Reshaping a nanobody's interface with a MarR family protein

The starting design is a 126-residue nanobody modelled against a MarR family protein from Bacteriovorax sp. BSW11_IV, at a mostly helical site. All structures and changes in binding here are predictions, not measurements.

Target: MIMNKSGFYLNRTTITLRTVLQNFFNKRDIDLTPEQWAIMGLVWNFQDELKSKTLSEHFFRDKSTVSRNLKKLEDKELIQFNPSLEDSREKIIKATTKSKSIQKKVYKTINDVLEIAEEGISDKDLEITLKTLAKMDDNLSSYLKRGSNV

Starting nanobody: QVQLVESGGGLVQAGDSLRLSCAASGRFLSLYTTGWFRQALGKEREFVAVIFPGTNLTYYTDSVKGRFTISRDNAKNTVYLQMNSLKPEDTAVYYCAREGDNYYGDIRAEDTYAYWGQGTQVTVSS

Predicted structure:
Amino acid sequence: MIMNKSGFYLNRTTITLRTVLQNFFNKRDIDLTPEQWAIMGLVWNFQDELKSKTLSEHFFRDKSTVSRNLKKLEDKELIQFNPSLEDSREKIIKATTKSKSIQKKVYKTINDVLEIAEEGISDKDLEITLKTLAKMDDNLSSYLKRGSNV
Amino acid sequence: QVQLVESGGGLVQAGDSLRLSCAASGRFLSLYTTGWFRQALGKEREFVAVIFPGTNLTYYTDSVKGRFTISRDNAKNTVYLQMNSLKPEDTAVYYCAREGDNYYGDIRAEDTYAYWGQGTQVTVSS
């Protein structure tokens, strides 16, 4: 089945962005994959408050991929797990001192890649694009919630 | 292009509540990380709270956890800060801020935010 034009570019751009980002990470000696970056960005922003369930419930759908990447990040000493004080069955994800030491370099690298991707695109068009993608995600997420009840 | 206008500040007594509003014109807040900072007289501006785009997830500085709630009304293009159980040390000018269009950074760092309101004064007397 031929994808519509928006679906084609959505998928293609995602693949290309991940490829370019990985190339930049490799050149700059950043030991992360694009998926691991996405997790670390959240870990840094939430500090010692990020529950492991939040990642799979609110940001990523593939629980096995999330779990595998968390283990890899722990093995790289970029995160650690602490039991939740509210529920000892839950784990809190904590950024390590090692991860904090590379945080600026990772952000700069991400921003450099974004600059490449956004070349020649106005701020207005970027905002319209973001609005459209957010609405599509909202529509599809809402469908998944209703569809899981069927 | 983005103008942020804070409102709802005032003089209150310890234990009182206030609700601050940050209304945006020109562009959407809901698509971006939006937060509140505050600056007490003679001190550096500090992070208070943030709400992430695409989710209802939030993050707060330790001194306000459990007392302050950040929220968003997308239809009104407005972000709120509900401040309960106010203390004299909450006295400050409160600023609404939105992240830049093309920048990833630490949500607590002022440099992550490209657009700032003029601020609204909150004064909490003992």

Numbering runs sequentially along each chain, without an antibody scheme. The binder's CDR1 lies against target Asp123, Glu127, Leu130 and Lys131. CDR2 covers a patch around target Phe46 and Phe59, while CDR3 reaches from target Asn45 to Leu114 and Glu118. Each design is built on, and compared with, the best so far, called the incumbent.

The first design is Asn102Asp in CDR3, where the asparagine rests against target Glu118. Modelling places it far below the incumbent. The aspartate only grazes target Asn111, and neighbouring binder Tyr103 loses its packing there. Adding negative charge beside a glutamate probably pushes the loop away.

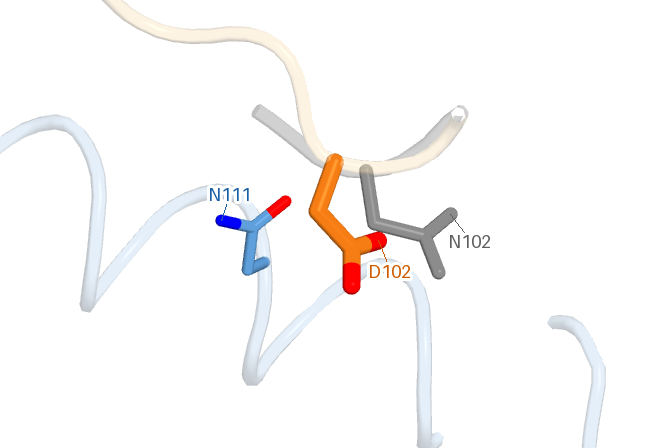
Asn102Asp near target Asn111, with the old binder overlaid on the new pose; in close-ups the old side chain is gray, the new one orange and target residues blue. These views use one predicted model apiece and draw its polar contacts as dashes; the discussion ignores those that don't recur across predictions.

Next is Phe52Met in CDR2, replacing a ring that packs against target Phe46. This seems to leave predicted affinity about intact, and the incumbent stays. Methionine keeps that contact and reaches target Leu42, while binder Leu57 loses target Phe59. A flexible hydrophobic chain apparently suffices in this setting.

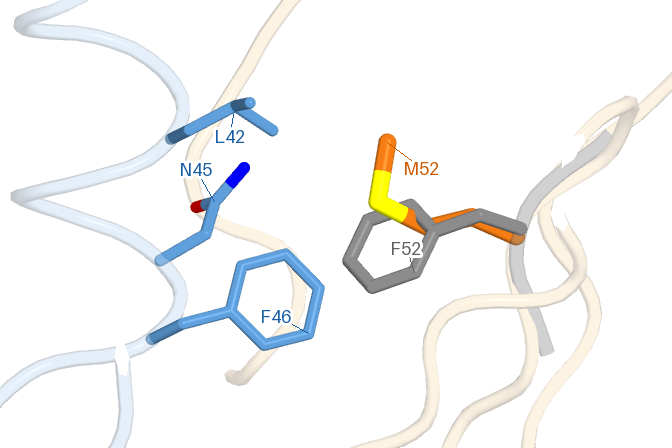
Phe52Met with target Leu42, Asn45 and Phe46.

Tyr104Phe removes the hydroxyl from a CDR3 residue that touches target Trp37, Ile110 and Leu114 and hydrogen bonds through its backbone to target Asn111. After this edit, the model suggests looser binding. Phenylalanine keeps all those contacts and adds target Tyr107, although binder Asn102 slips off target Glu118. The contacts offer no clear explanation.

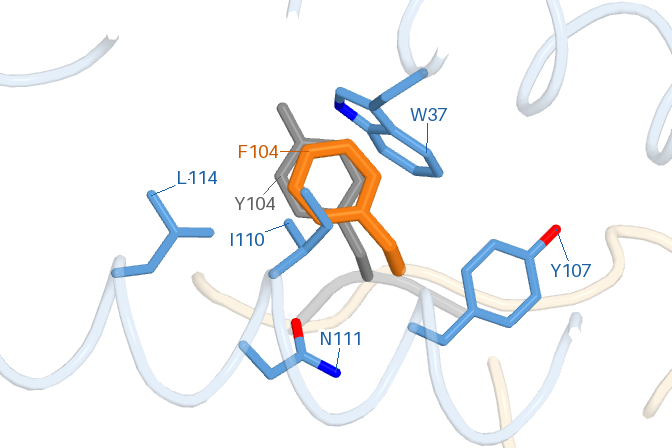
Tyr104Phe among target Trp37, Tyr107, Ile110, Asn111 and Leu114.

Phe52Leu with Tyr104Trp changes both the ring on target Phe46 and the ring on target Trp37, Ile110 and Leu114. The pair leaves the binder's predicted hold much looser. Leucine still meets target Phe46, but tryptophan packs only against target Tyr107, the backbone bond to Asn111 disappears, and the pose shifts. The larger ring may not fit, though the leucine could share the blame.

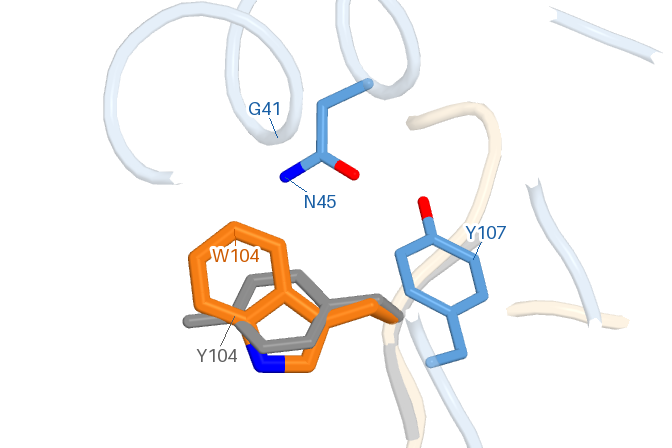
Tyr104Trp with target Gly41, Asn45 and Tyr107, the old binder overlaid on the new pose.

Arg27Tyr and Tyr32Asn both fall in CDR1. The arginine touches target Asp123 and forms a salt bridge with Glu127, while the tyrosine lies on target Glu127 and Leu130. The predicted verdict is reduced binding. Tyr27 still touches target Glu127 but cannot pair with its charge, and the small Asn32 hardly reaches target Leu130. Either loss could account for the drop.

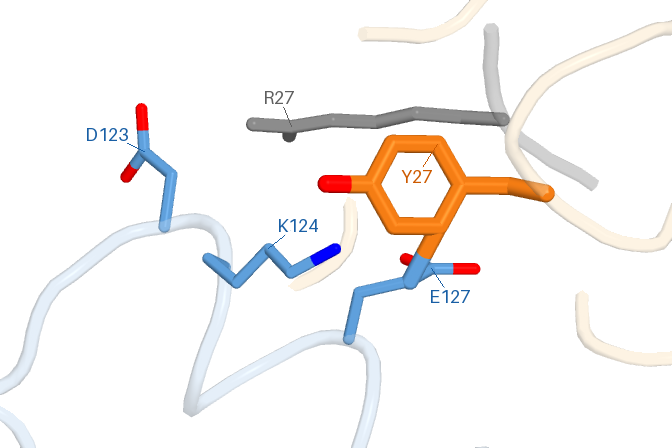
Arg27Tyr with target Asp123, Lys124 and Glu127.

Leu31Tyr replaces a CDR1 leucine lying on target Leu130 and Lys131, and comes with Asp106Asn in CDR3, where the aspartate skims target Asn45, Gln103 and Tyr107. The computed outcome is negative for binding. Tyrosine extends to target Ala134 and asparagine meets target Gln47, but the pose moves and binder Leu57 leaves target Phe59. Local gains may be costing fit elsewhere.

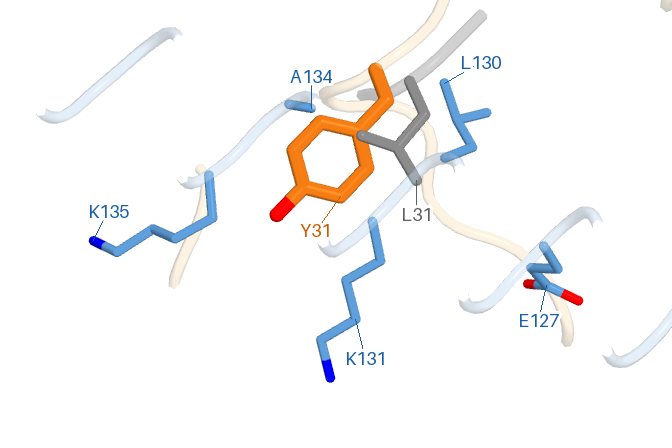
Leu31Tyr with target Glu127, Leu130, Lys131, Ala134 and Lys135.

Gly105Arg and Ile107Tyr enlarge two CDR3 residues. The glycine lightly brushes target Asn45 and Tyr107, and the isoleucine packs on target Asn45. Modelling puts this design well below the incumbent. Arginine gains no real contact, while the new tyrosine adds target Phe46 and a hydrogen bond to Glu49. The pose shifts, and binder Lys65 gives up its salt bridge with target Glu49 as binder Arg108 forms one. The combined bulk plausibly displaces the binder.

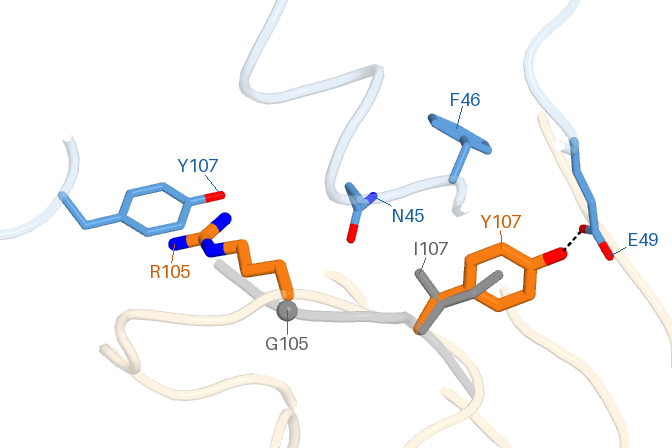
Ile107Tyr and Gly105Arg with target Asn45, Phe46, Glu49 and Tyr107, the old binder overlaid on the new pose.

Pro53Arg, at a CDR2 position without steady target contact, is paired with Asp101Arg, where the CDR3 aspartate sits near the like charges of target Asp123 and Glu127. The pair seems to enhance predicted affinity and becomes the incumbent. Arg101 forms salt bridges with target Glu118 and Asp123 and lies against Leu126. Binder Phe52 also gains target Leu42 and Phe59, although binder Arg27 loses its bridge to target Glu127. Arg53 makes no steady contact, so turning repulsion into attraction at 101 is the likelier cause, though neither edit is tested alone.

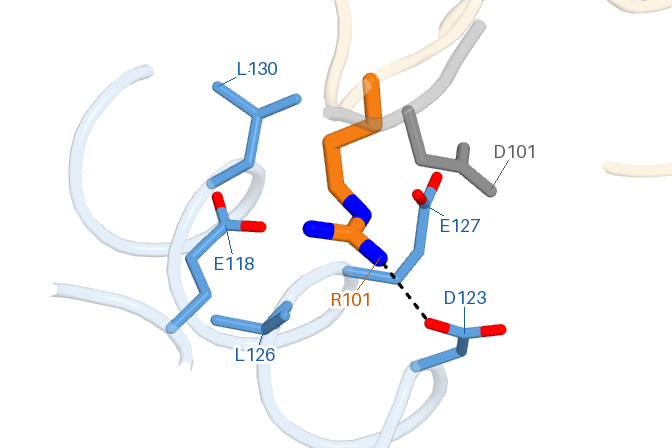
Asp101Arg with target Glu118, Asp123, Leu126, Glu127 and Leu130.

Gly105Pro alone replaces the glycine that skims target Asn45 and Tyr107. With it, the binder is expected to bind tighter, and proline is carried forward. Its backbone hydrogen bonds with target Asn45, and it packs against target Gln103 and Tyr107. The loop resettles, with binder Tyr103 gaining target Tyr107 and Ile110 while binder Tyr104 leaves target Trp37. Proline restricts backbone motion, so it may hold CDR3 in a shape that suits this surface.

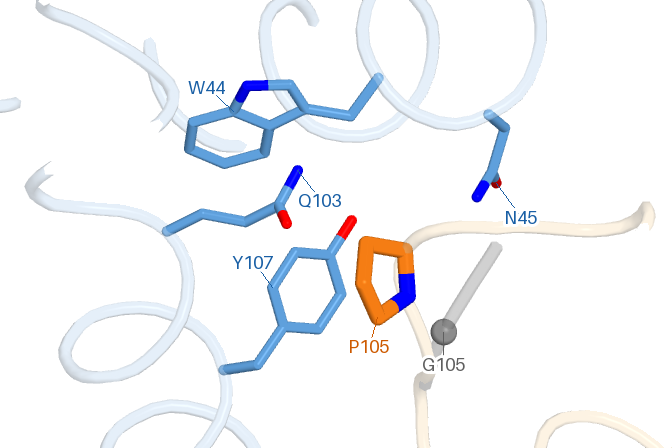
Gly105Pro with target Trp44, Asn45, Gln103 and Tyr107, the old binder overlaid on the new pose.

Phe28Thr removes a CDR1 ring from target Lys131, while Pro105Gly takes out the proline contacting target Asn45, Gln103 and Tyr107. These edits leave the modelled hold looser. Threonine makes a backbone hydrogen bond to target Glu127 but misses Lys131. Glycine again barely reaches the target, and binder Tyr103 loses its recent gains. This agrees with the previous design, though the missing phenylalanine may contribute.

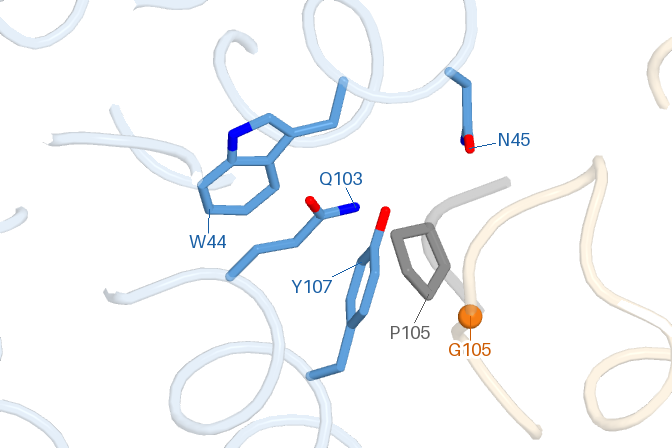
Pro105Gly with target Trp44, Asn45, Gln103 and Tyr107.

Phe52Val shrinks a residue now touching target Leu42, Asn45, Phe46 and Phe59, and Pro105Trp replaces the proline against target Asn45, Gln103 and Tyr107. The computed verdict is sharply reduced binding. Valine retains only target Phe46. Tryptophan keeps most of proline's contacts but lacks its backbone constraint. Lost hydrophobic packing and a freer loop are both plausible causes.

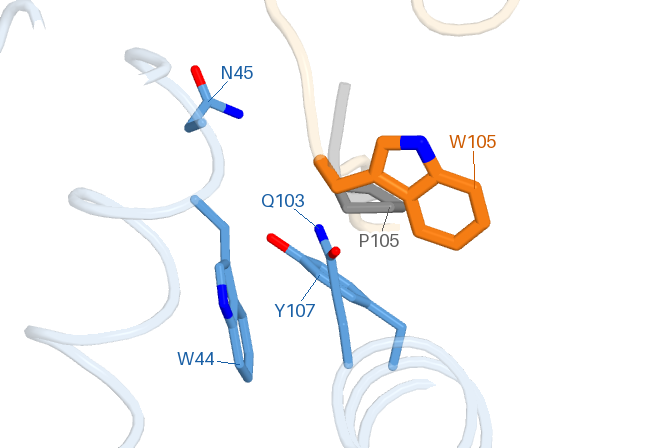
Pro105Trp with target Trp44, Asn45, Gln103 and Tyr107.

Phe28Trp enlarges the ring on target Lys131. Its companion, Arg101Tyr, replaces the arginine that bridges target Glu118 and Asp123, touches Leu126 and hydrogen bonds to the Ile121 backbone. The computed outcome is strongly negative for binding. Tryptophan keeps target Lys131, but tyrosine only brushes target Glu118 and Leu126. Losing the charge pairs is the likely cause, although the tryptophan cannot be cleared.

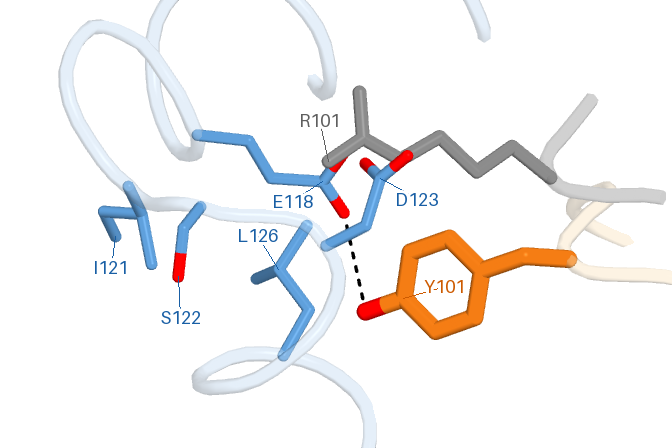
Arg101Tyr with target Glu118, Ile121, Ser122, Asp123 and Leu126.

Tyr59Ile changes a CDR2 residue resting on target Glu49, and Ile107Leu changes the CDR3 residue now on target Asn45 and Phe46. Modelling ranks the pair above the incumbent, which it replaces. Ile59 packs against target Phe46, while Leu107 keeps only target Asn45. An aliphatic side chain on an aromatic ring is a reasonable match, but these modest contact changes do not show which edit helps.

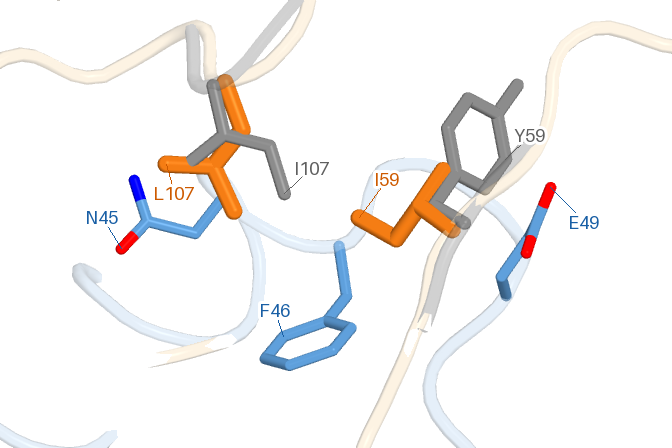
Tyr59Ile and Ile107Leu with target Asn45, Phe46 and Glu49.

Phe52Met now returns on this background, where the phenylalanine touches target Leu42, Asn45, Phe46 and Phe59. This time it seems to diminish predicted affinity greatly. Methionine reaches target Leu42 and Phe46, as before, but binder Thr55 and Leu57 both lose target Phe59. The ring has acquired more partners since the earlier attempt, which probably explains why a once neutral edit is now costly.

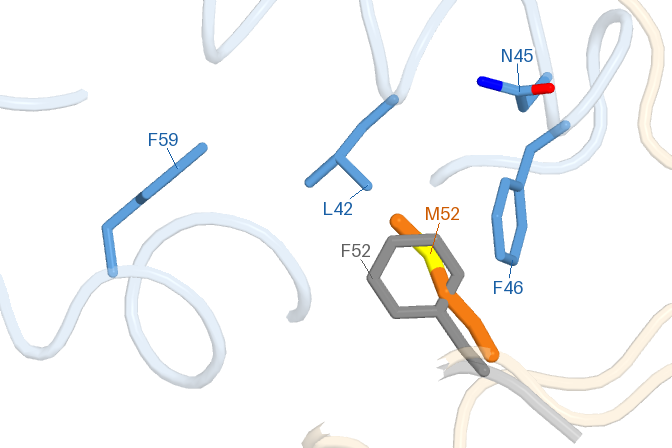
Phe52Met with target Leu42, Asn45, Phe46 and Phe59.

Asp106Thr and Arg108Ser replace CDR3 residues that make a hydrogen bond to target Gln47 and a salt bridge with target Glu49, respectively. After these edits, the binder is predicted to bind about as before, and the incumbent stays. Threonine just grazes target Asn45, and serine has no lasting contact. The lost polar interactions may be worth little because water competes for them.

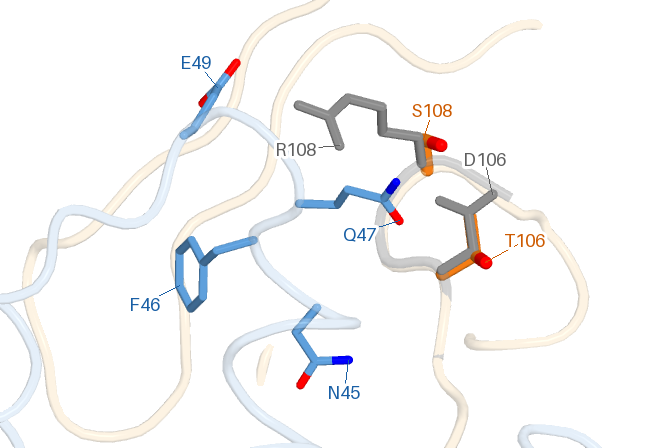
Asp106Thr and Arg108Ser with target Asn45, Phe46, Gln47 and Glu49.

The best design overall carries Pro53Arg, Tyr59Ile, Asp101Arg, Gly105Pro and Ile107Leu. It is predicted to bind far better than the start, with a confidently modelled interface.

Final nanobody: QVQLVESGGGLVQAGDSLRLSCAASGRFLSLYTTGWFRQALGKEREFVAVIFRGTNLTIYTDSVKGRFTISRDNAKNTVYLQMNSLKPEDTAVYYCAREGRNYYPDLRAEDTYAYWGQGTQVTVSS

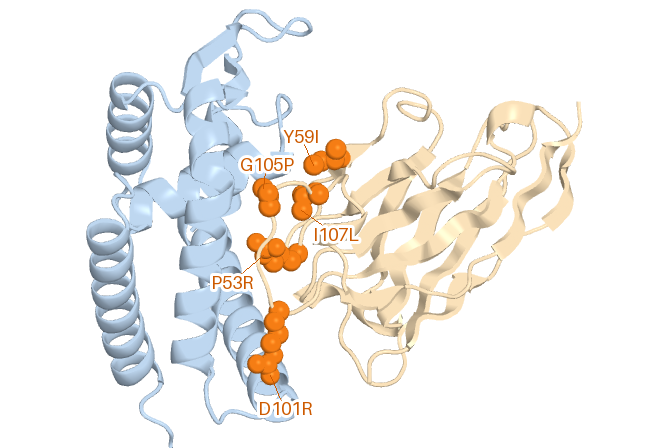
The final complex, with the target pale blue, the binder pale orange and side chains that differ from the start as orange spheres.

For this target, the predictions favor positive charge facing the acidic patch of Glu118, Asp123 and Glu127. Binder Arg101 supplies it, along with Arg27, whose salt bridge is present again in the final model. Aspartate at binder 101 or 102 is best avoided. The target's Leu42, Phe46 and Phe59 call for hydrophobic cover, with phenylalanine at binder 52 supported by Leu57 and Ile59. Smaller or more flexible replacements at 52 fare badly once that ring is fully engaged.

In CDR3, the models favor a compact, rigid proline at binder 105 against target Asn45, Gln103 and Tyr107, and keeping tyrosine at 104. Binder Tyr103, never edited, ends up covering target Tyr107, Ile110 and Leu114. CDR1 is best left with Phe28, Leu31 and Tyr32 along target Leu130 and Lys131. Designs with bulkier residues at binder 104, 105 or 107 all fall back, though always with a second edit, whereas the polar side chains at 106 and 108 appear replaceable.